The target is a DUF4325 domain-containing protein from Treponema.

Target sequence: MEYQMDKYGTNITNEEVTSKLSNDIMKIINDTKDEIITLNFGNIKLLSTIAARSIFKPIADKYNLEKMFQRIEMLNVEKDLRVILNHALNSLVSET

Starting nanobody, numbered sequentially along the chain: QVKLQESGGGLVQPGESLTLSCAVSVRSFSIPALGWYRQAPGKQREMVASIDRFGIRFYLDSVKGRFTVSRDNTKNTVKLQMNSLKPEDTAIYYCNADTEADDIETDYWGQGTQVTVSS

Folding the sequences together gives this model.
């Protein structure tokens, strides 16, 4: 299942946007059993590390991260954005 | 520090498959992301596929469903399975290791392997 990360705009910098994105992704996780969830970043112009954490923190809190990451693919993530996503995810995992 | 050696490139017909492999030589440091970039003549280098330490896979839209990236941390290798190859996939493919953990954008690159899909 492919989900467009630009659904609420191309700049992901505020909690209202990140909350909506996080809730949409969690609904997909719950509504699909073993399907790969593809997050498309093709039109994203701005994503902060704080915003990336806000998207994935609720998912990390609710689900087994190891299993969920195996279901997640990301499309069209440029290098700078990939670095931001990796930083955000590292901070969520390293809290143990 | 980090040494990368690609293999598996070659000349193929449209619709055929290739598997690229990259051996990553690193000692006591975990690489945050390993992946594949490509550069065709006259174009900028673009990320094709990457896999992070958590197993999250990143793809260029035009290769999604055709290419699969995988990582074997016990052998320190990353592979790119390329299926249904098209002439527009013709490029030099580079293995990349991103070591962002040191606050420096220190990317390590292989020498590249040519993939040619005849038209």
């Amino acid at each position: 299942m492919e989900y467009q990360m630009d659904k609420y705009g191309t700049n992901i910098t505020n909690e209202e946007v990140t909350s909506k994105l996080s809730n949409d992704i969690m609904k997909i996780i719950n509504d699909t059993k073993d399907e790969i969830i593809t997050l498309n970043f093709g039109n994203i112009k701005l994503l902060s590390t704080i915003a990336a954490r806000s998207i994935f923190k609720p998912i990390a809190d609710k689900y087994n991260l190891e299993k969920m990451f195996q279901r997640i693919e990301m499309l069209n993530v440029e290098k700078d954005l990939r670095v931001i996503l990796n930083h955000a995810l590292n901070s969520l995992v390293s809290e143990t | 520090q980090v040494k990368l050696q690609e293999s598996g490139g070659g000349l193929v017909q449209p619709g055929e498959s290739l598997t690229l492999s990259c051996a990553v030589s690193v000692r006591s440091f975990s690489i945050p992301a390993l992946g594949w970039y490509r550069q065709a003549p006259g174009k900028q280098r673009e990320m094709v596929a990457s896999i992070d330490r958590f197993g999250i896979r990143f793809y260029l839209d035009s290769v999604k469903g055709r290419f699969t990236v995988s990582r074997d941390n016990t052998k320190n290798t990353v592979k790119l399975q390329m299926n249904s190859l098209k002439p527009e996939d013709t490029a030099i493919y580079y293995c990349n290791a991103d070591t962002e953990a040191d606050d420096i954008e220190t990317d390590y690159w292989g020498q590249g392997t040519q993939v040619t899909v005849s038209s």

Every structure and binding effect described here is a computational prediction, not a measurement.

F54Y/R57M in the binder is predicted to weaken binding to the target sharply, so the starting design remains the current lead. In its CDR2, F54 rests against target F69, L89, N90 and V93, a largely nonpolar helical patch. Binder R57 forms a salt bridge with target E73 and hydrogen bonds to the backbone of target Q70 and M74. Tyrosine adds a polar hydroxyl, and methionine removes the charge. The variant cannot be placed reliably on the target, and either change could be responsible.

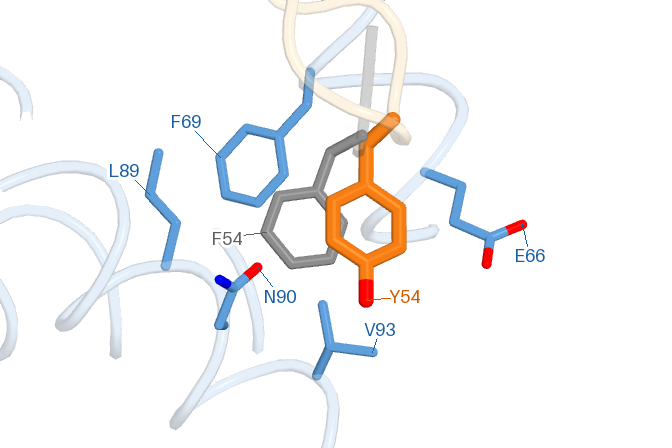
F54Y beside target F69, L89, N90 and V93, with the old side chain in gray, the new one in orange and target residues in blue. The close-ups each come from a single predicted structure, whose polar contacts are dashed; the text goes by what most predictions agree on, which may be fewer bonds.

Introduced into this binder, F54Y/Y59N is a predicted setback for binding. Y59, also in CDR2, lies against target E73 while its backbone pairs with target M74 and N76. Asparagine could keep those backbone bonds but offers far less surface than an aromatic ring. The binding mode is again uncertain, and the tyrosine shared with the previous variant is only a suspect.

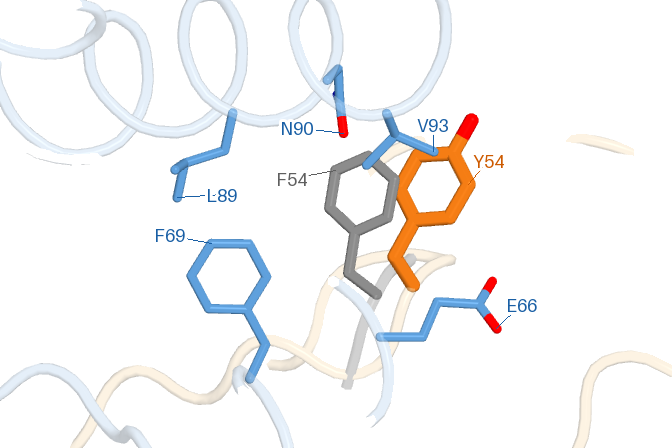
F54Y with target E66, F69, L89, N90 and V93.

What R53F/F58S/D98S does to predicted binding is weaken it greatly. In the current lead, CDR2 residue R53 only grazes target N90, F58 sits against target M74, V77 and R82, and CDR3 residue D98 forms a salt bridge with that same arginine. The serines remove a large nonpolar ring and a complementary charge together, which may be why no dependable complex emerges.

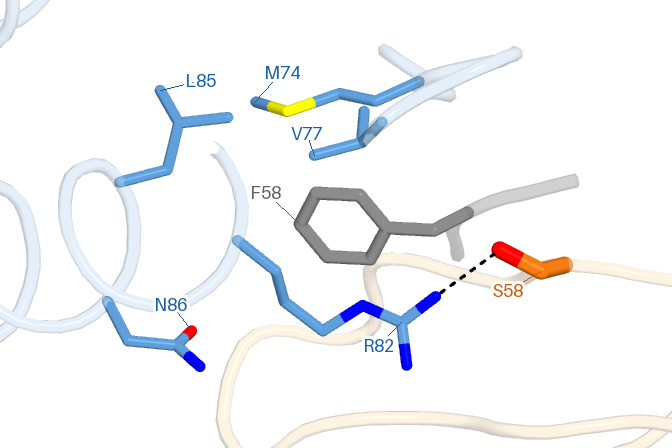
F58S with target M74, V77, R82, L85 and N86.

R53W/F54R/R57M in the binder is computed to weaken binding severely. It puts a bulky ring at the edge of the interface, brings a charge to the nonpolar patch around target F69 and L89, and removes the partner of target E73. Any of these could be costly, but the model gives no trustworthy arrangement from which to judge.

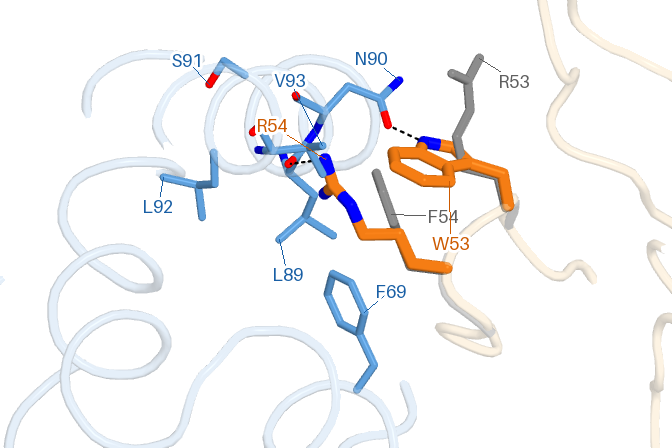
F54R and R53W with target F69, L89, N90 and V93.

Introduced into this binder, S50Q is a neutral change for predicted binding and is not kept. The short CDR2 serine hardly reaches target R82, whereas glutamine hydrogen bonds to it. Binder framework residue M47 also comes against R82, but the salt bridge from binder D98 disappears. The gains and the loss seem to cancel.

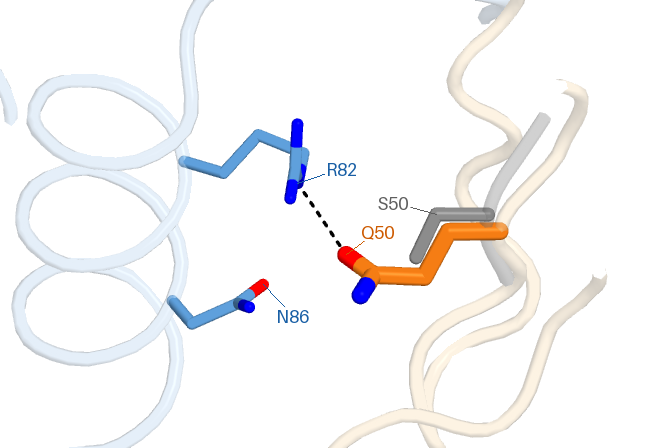
S50Q with target R82 and N86.

What F54L/G55Y does to modelled binding is leave it about as it is, so the current lead stands. Leucine meets the same target residues as the phenylalanine did: F69, L89, N90 and V93. The new tyrosine, despite its size, only skims target F69, as the glycine did. Binder R57 loses its salt bridge with target E73. The pair is tolerated, which does not establish that each change is harmless alone.

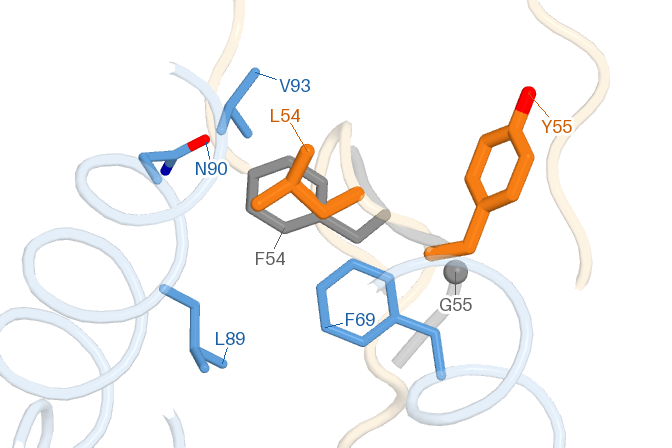
F54L and G55Y with target F69, L89, N90 and V93.

D52K/Y59W in the binder is expected to weaken binding to the target. D52, in CDR2, lies at the fringe of target N86 and L89, and lysine both lengthens it and reverses its charge. Tryptophan enlarges the ring that rests on target E73, possibly disturbing the backbone pairing beside it. With the variant's placement unresolved, these effects cannot be separated.

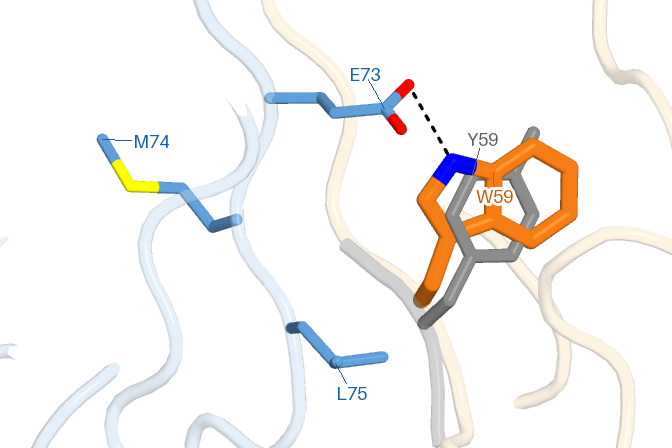
Y59W with target E73, M74 and L75.

Introduced into this binder, F58L is a setback for computed binding, and the model no longer settles on a complex. This change comes alone, so the loss belongs to position 58. Leucine is still hydrophobic, but it probably cannot replace the broad, flat face that phenylalanine presents to target M74, V77 and R82.

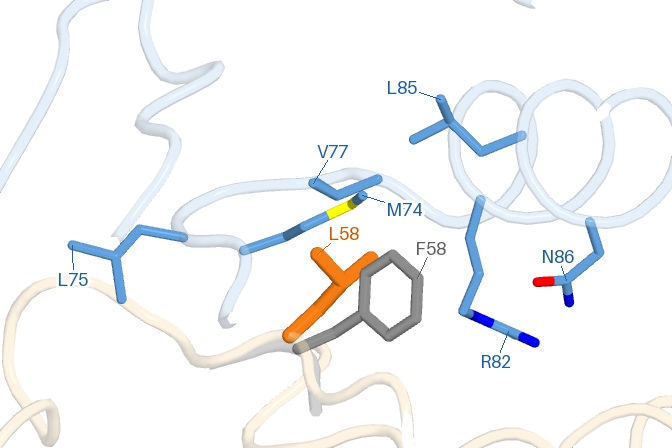
F58L, with the variant laid onto the earlier design's pose, near target M74, V77, R82 and L85.

What R57Q/D98I does to predicted binding is weaken it substantially. Glutamine can donate hydrogen bonds but cannot form arginine's salt bridge with target E73, and isoleucine offers no charge to target R82. No reliable binding mode is found. Each of these bridges has already vanished from a neutral variant, so the cost may lie in losing both, or in other roles such as the bond from R57 to the backbone of target Q70.

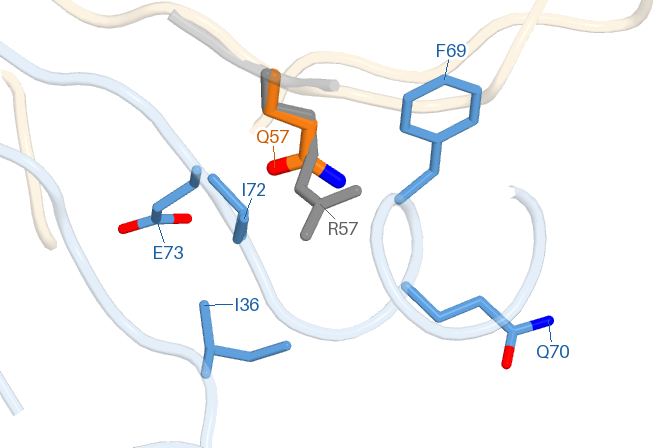
R57Q with target F69, Q70, I72 and E73.

F58L/E105G in the binder is predicted to weaken binding, again leaving the complex ill defined. E105, in CDR3, has no consistent contact with the target. The outcome resembles that of F58L alone, so losing the ring against target M74, V77 and R82 is explanation enough, and the glycine brings no evident rescue.

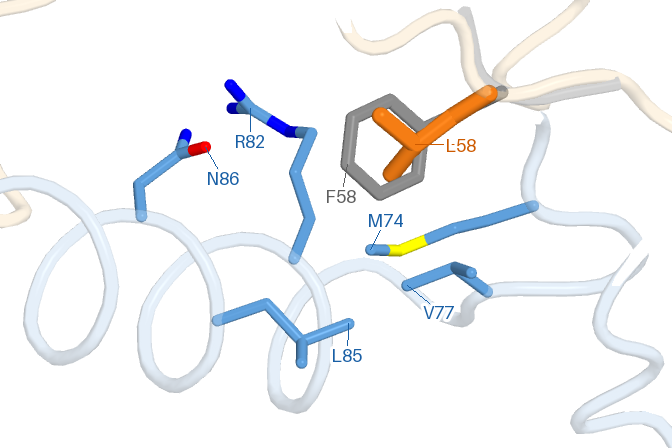
F58L with target M74, V77, R82, L85 and N86.

Introduced into this binder, P32Y/D52A is a large improvement for predicted binding, and the variant becomes the current lead. CDR1 residue P32 had brushed target N86, and the tyrosine makes no lasting contact here. Alanine at 52 still grazes N86 but no longer target L89. The gains appear elsewhere in CDR2: R53 settles against target N90, I56 reaches target I72, and R57 hydrogen bonds to the backbone of target F69. Meanwhile binder F54 loses target L89, and binder D98 its bridge to target R82. Removing a charge near a nonpolar surface, or freeing CDR1 of a proline, may let the loops seat better, but neither change is tested alone.

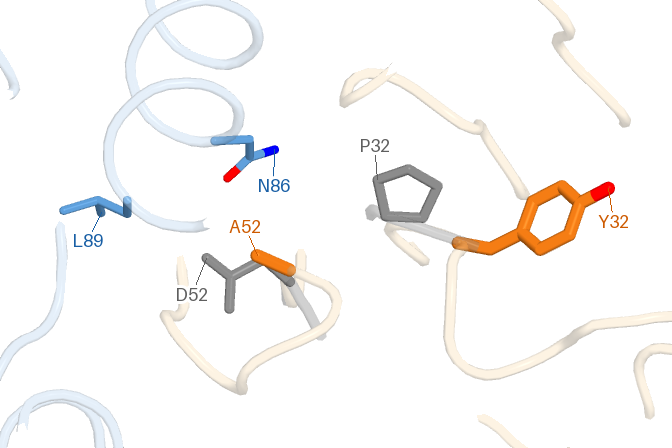
D52A and P32Y with target N86 and L89.

What A33E/R53S/I56L does to modelled binding is strengthen it, making this variant the current lead. A33 in CDR1 had no stable contact, whereas glutamate forms a salt bridge with target R82 and a hydrogen bond to target N86. Serine at 53 gives up most of the contact with target N90. Leucine at 56 keeps target F69, I72 and M74 but releases L89, which binder F54 picks up along with N86. Binder R57 no longer lies against target E73, though their salt bridge persists, and CDR3 residue E100 loses hydrogen bonds to target N86 and H87. The new charge pair is an appealing explanation, although the credit belongs to the changes as a set.

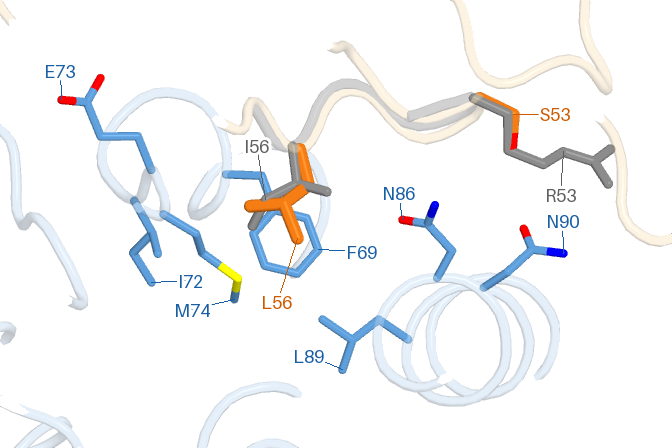
I56L and R53S with target F69, I72, M74, L89 and N90.

D103G in the binder is predicted to leave binding essentially unchanged and is not carried forward. Neither side of this CDR3 exchange engages the target consistently. Binder D61 gains contact with target N76, while binder D98 loses the salt bridge it makes with target K79 in the current lead, suggesting that this bridge is dispensable.

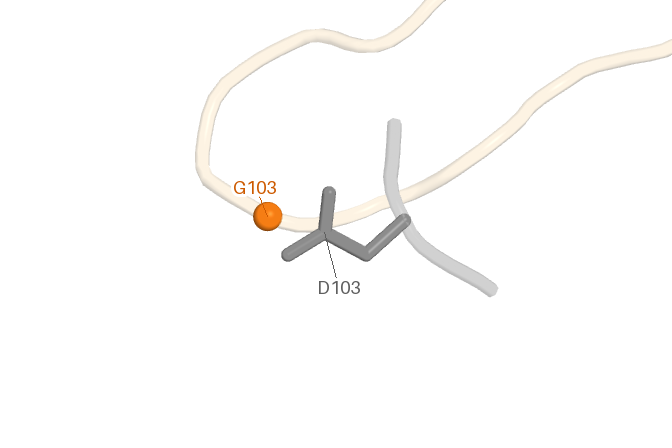
D103G, with no target residue close enough to be drawn.

Introduced into this binder, F58W/E100H is a major setback for computed binding. In the current lead, F58 touches target M74, V77, R82, L85 and N86, and tryptophan keeps all but N86. Binder E100 lies against target H87 and hydrogen bonds to its backbone, whereas histidine abandons H87 and rests on N86. The larger ring may fit poorly, or the lost CDR3 contact may matter; the variant does not distinguish them.

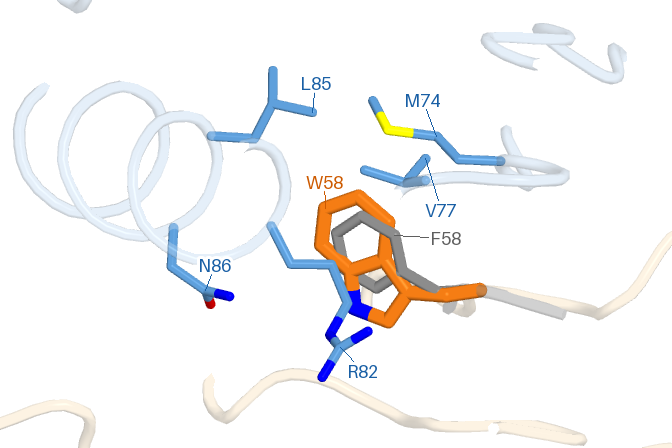
F58W with target M74, V77, R82, L85 and N86.

What S50D/S53P does to predicted binding is weaken it. Aspartate turns a marginal contact with target R82 into a close one with a salt bridge. Proline loses the serine's light touch on target N90, and binder D98 parts from target K79. Proline may strain CDR2, or a further acid may be unwelcome where binder E33 already pairs with R82. The added salt bridge does not make up for the cost.

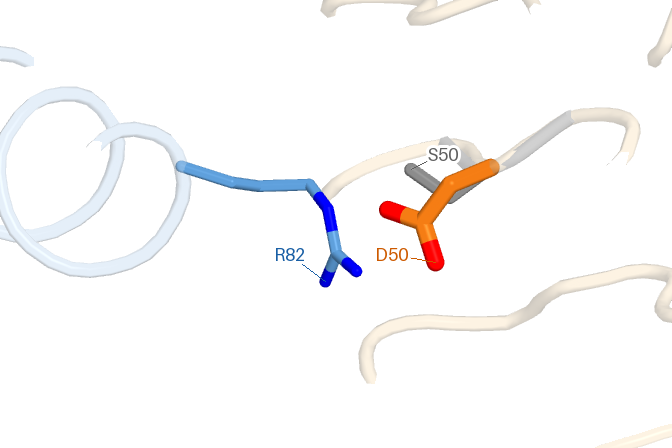
S50D with target R82.

F29A in the binder is predicted to strengthen binding to the target, and the variant takes over as the current lead. Neither phenylalanine nor alanine at this CDR1 position holds a contact with the target. Elsewhere, binder F58 loses target N86 and binder K64 loses a salt bridge with target E2. The contacts do not explain the gain, which may come indirectly from the shape of the loop.

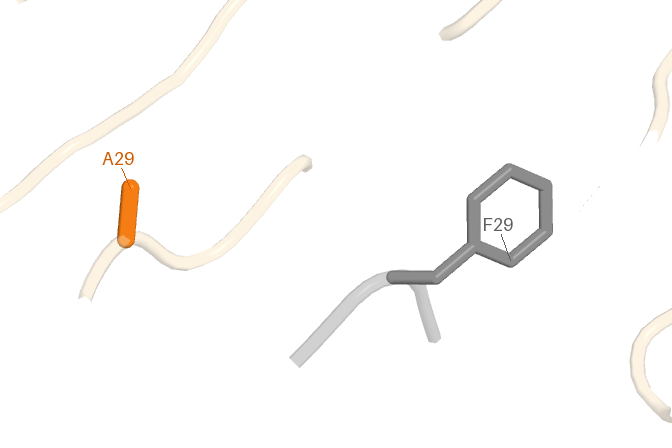
F29A, with the old binder laid onto the new pose and no target residue close enough to be drawn.

Introduced into this binder, S28G is a neutral change for modelled binding and is not adopted. This CDR1 position stays out of regular contact with the target either way. CDR3 residue D107 gains a salt bridge with target K79, to no clear benefit.

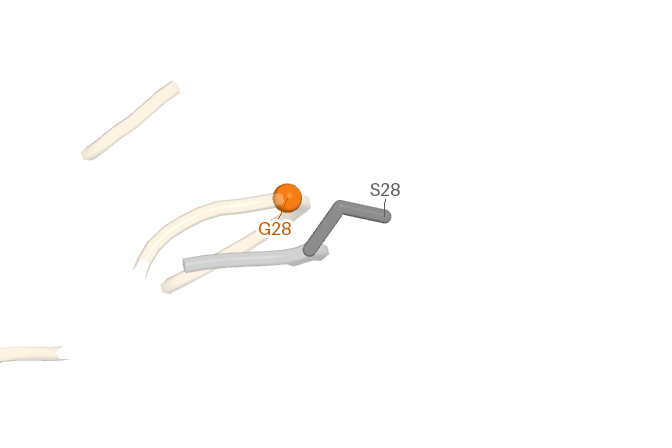
S28G, with no target residue close enough to be drawn.

What F54L does to predicted binding is weaken it greatly. Leucine keeps target F69, L89, N90 and V93 but misses N86, and binder R57 loses its hydrogen bond to the backbone of target Q70. The same change was tolerated alongside G55Y in the starting design, where F54 had no close contact with N86. The ring may matter more now that it spans a wider patch, or the neighboring tyrosine may have compensated earlier.

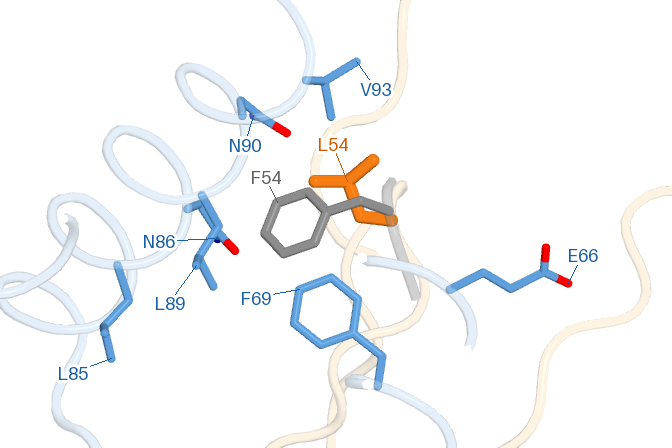
F54L with target F69, N86, L89, N90 and V93.

The best design overall carries F29A/P32Y/A33E/D52A/R53S/I56L. It is predicted to bind far better than the start, with a confidently modelled interface.

Final sequence: QVKLQESGGGLVQPGESLTLSCAVSVRSASIYELGWYRQAPGKQREMVASIASFGLRFYLDSVKGRFTVSRDNTKNTVKLQMNSLKPEDTAIYYCNADTEADDIETDYWGQGTQVTVSS

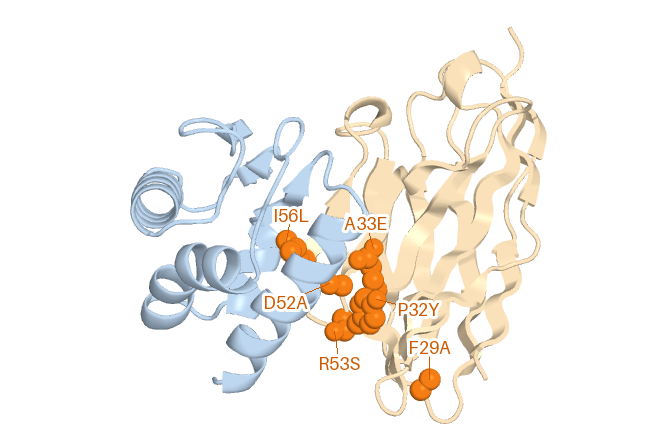
The whole final complex, with the target in pale blue, the binder in pale orange and the side chains that differ from the start as orange spheres.

For this target, the predictions favor a binder anchored by CDR2. They prefer phenylalanine at 54, over target F69, N86, L89, N90 and V93, and at 58, against target M74, V77 and R82. Between these, an aliphatic side chain at 56 covers target F69, I72 and M74. Binder R57 and Y59 pair their backbones with the target strand at M74 and the loop at N76, while the arginine also engages target E73 and the backbone of F69 and Q70. Target R82 suits an acidic partner, supplied by binder E33 with support from framework Y37 and M47, and binder Y32 ends up against target N86. Small residues at 29, 52 and 53 accompany the predicted gains, though only position 29 is tested alone.

The predictions argue against leucine at 58, and at 54 in the improved design. Other replacements at 54 and 58, any replacement of R57 or Y59, and proline at 53 appear only in combinations that fare worse, so they warrant caution without individual blame. Further polar contacts to target R82 or K79 bring no computed gain in these variants.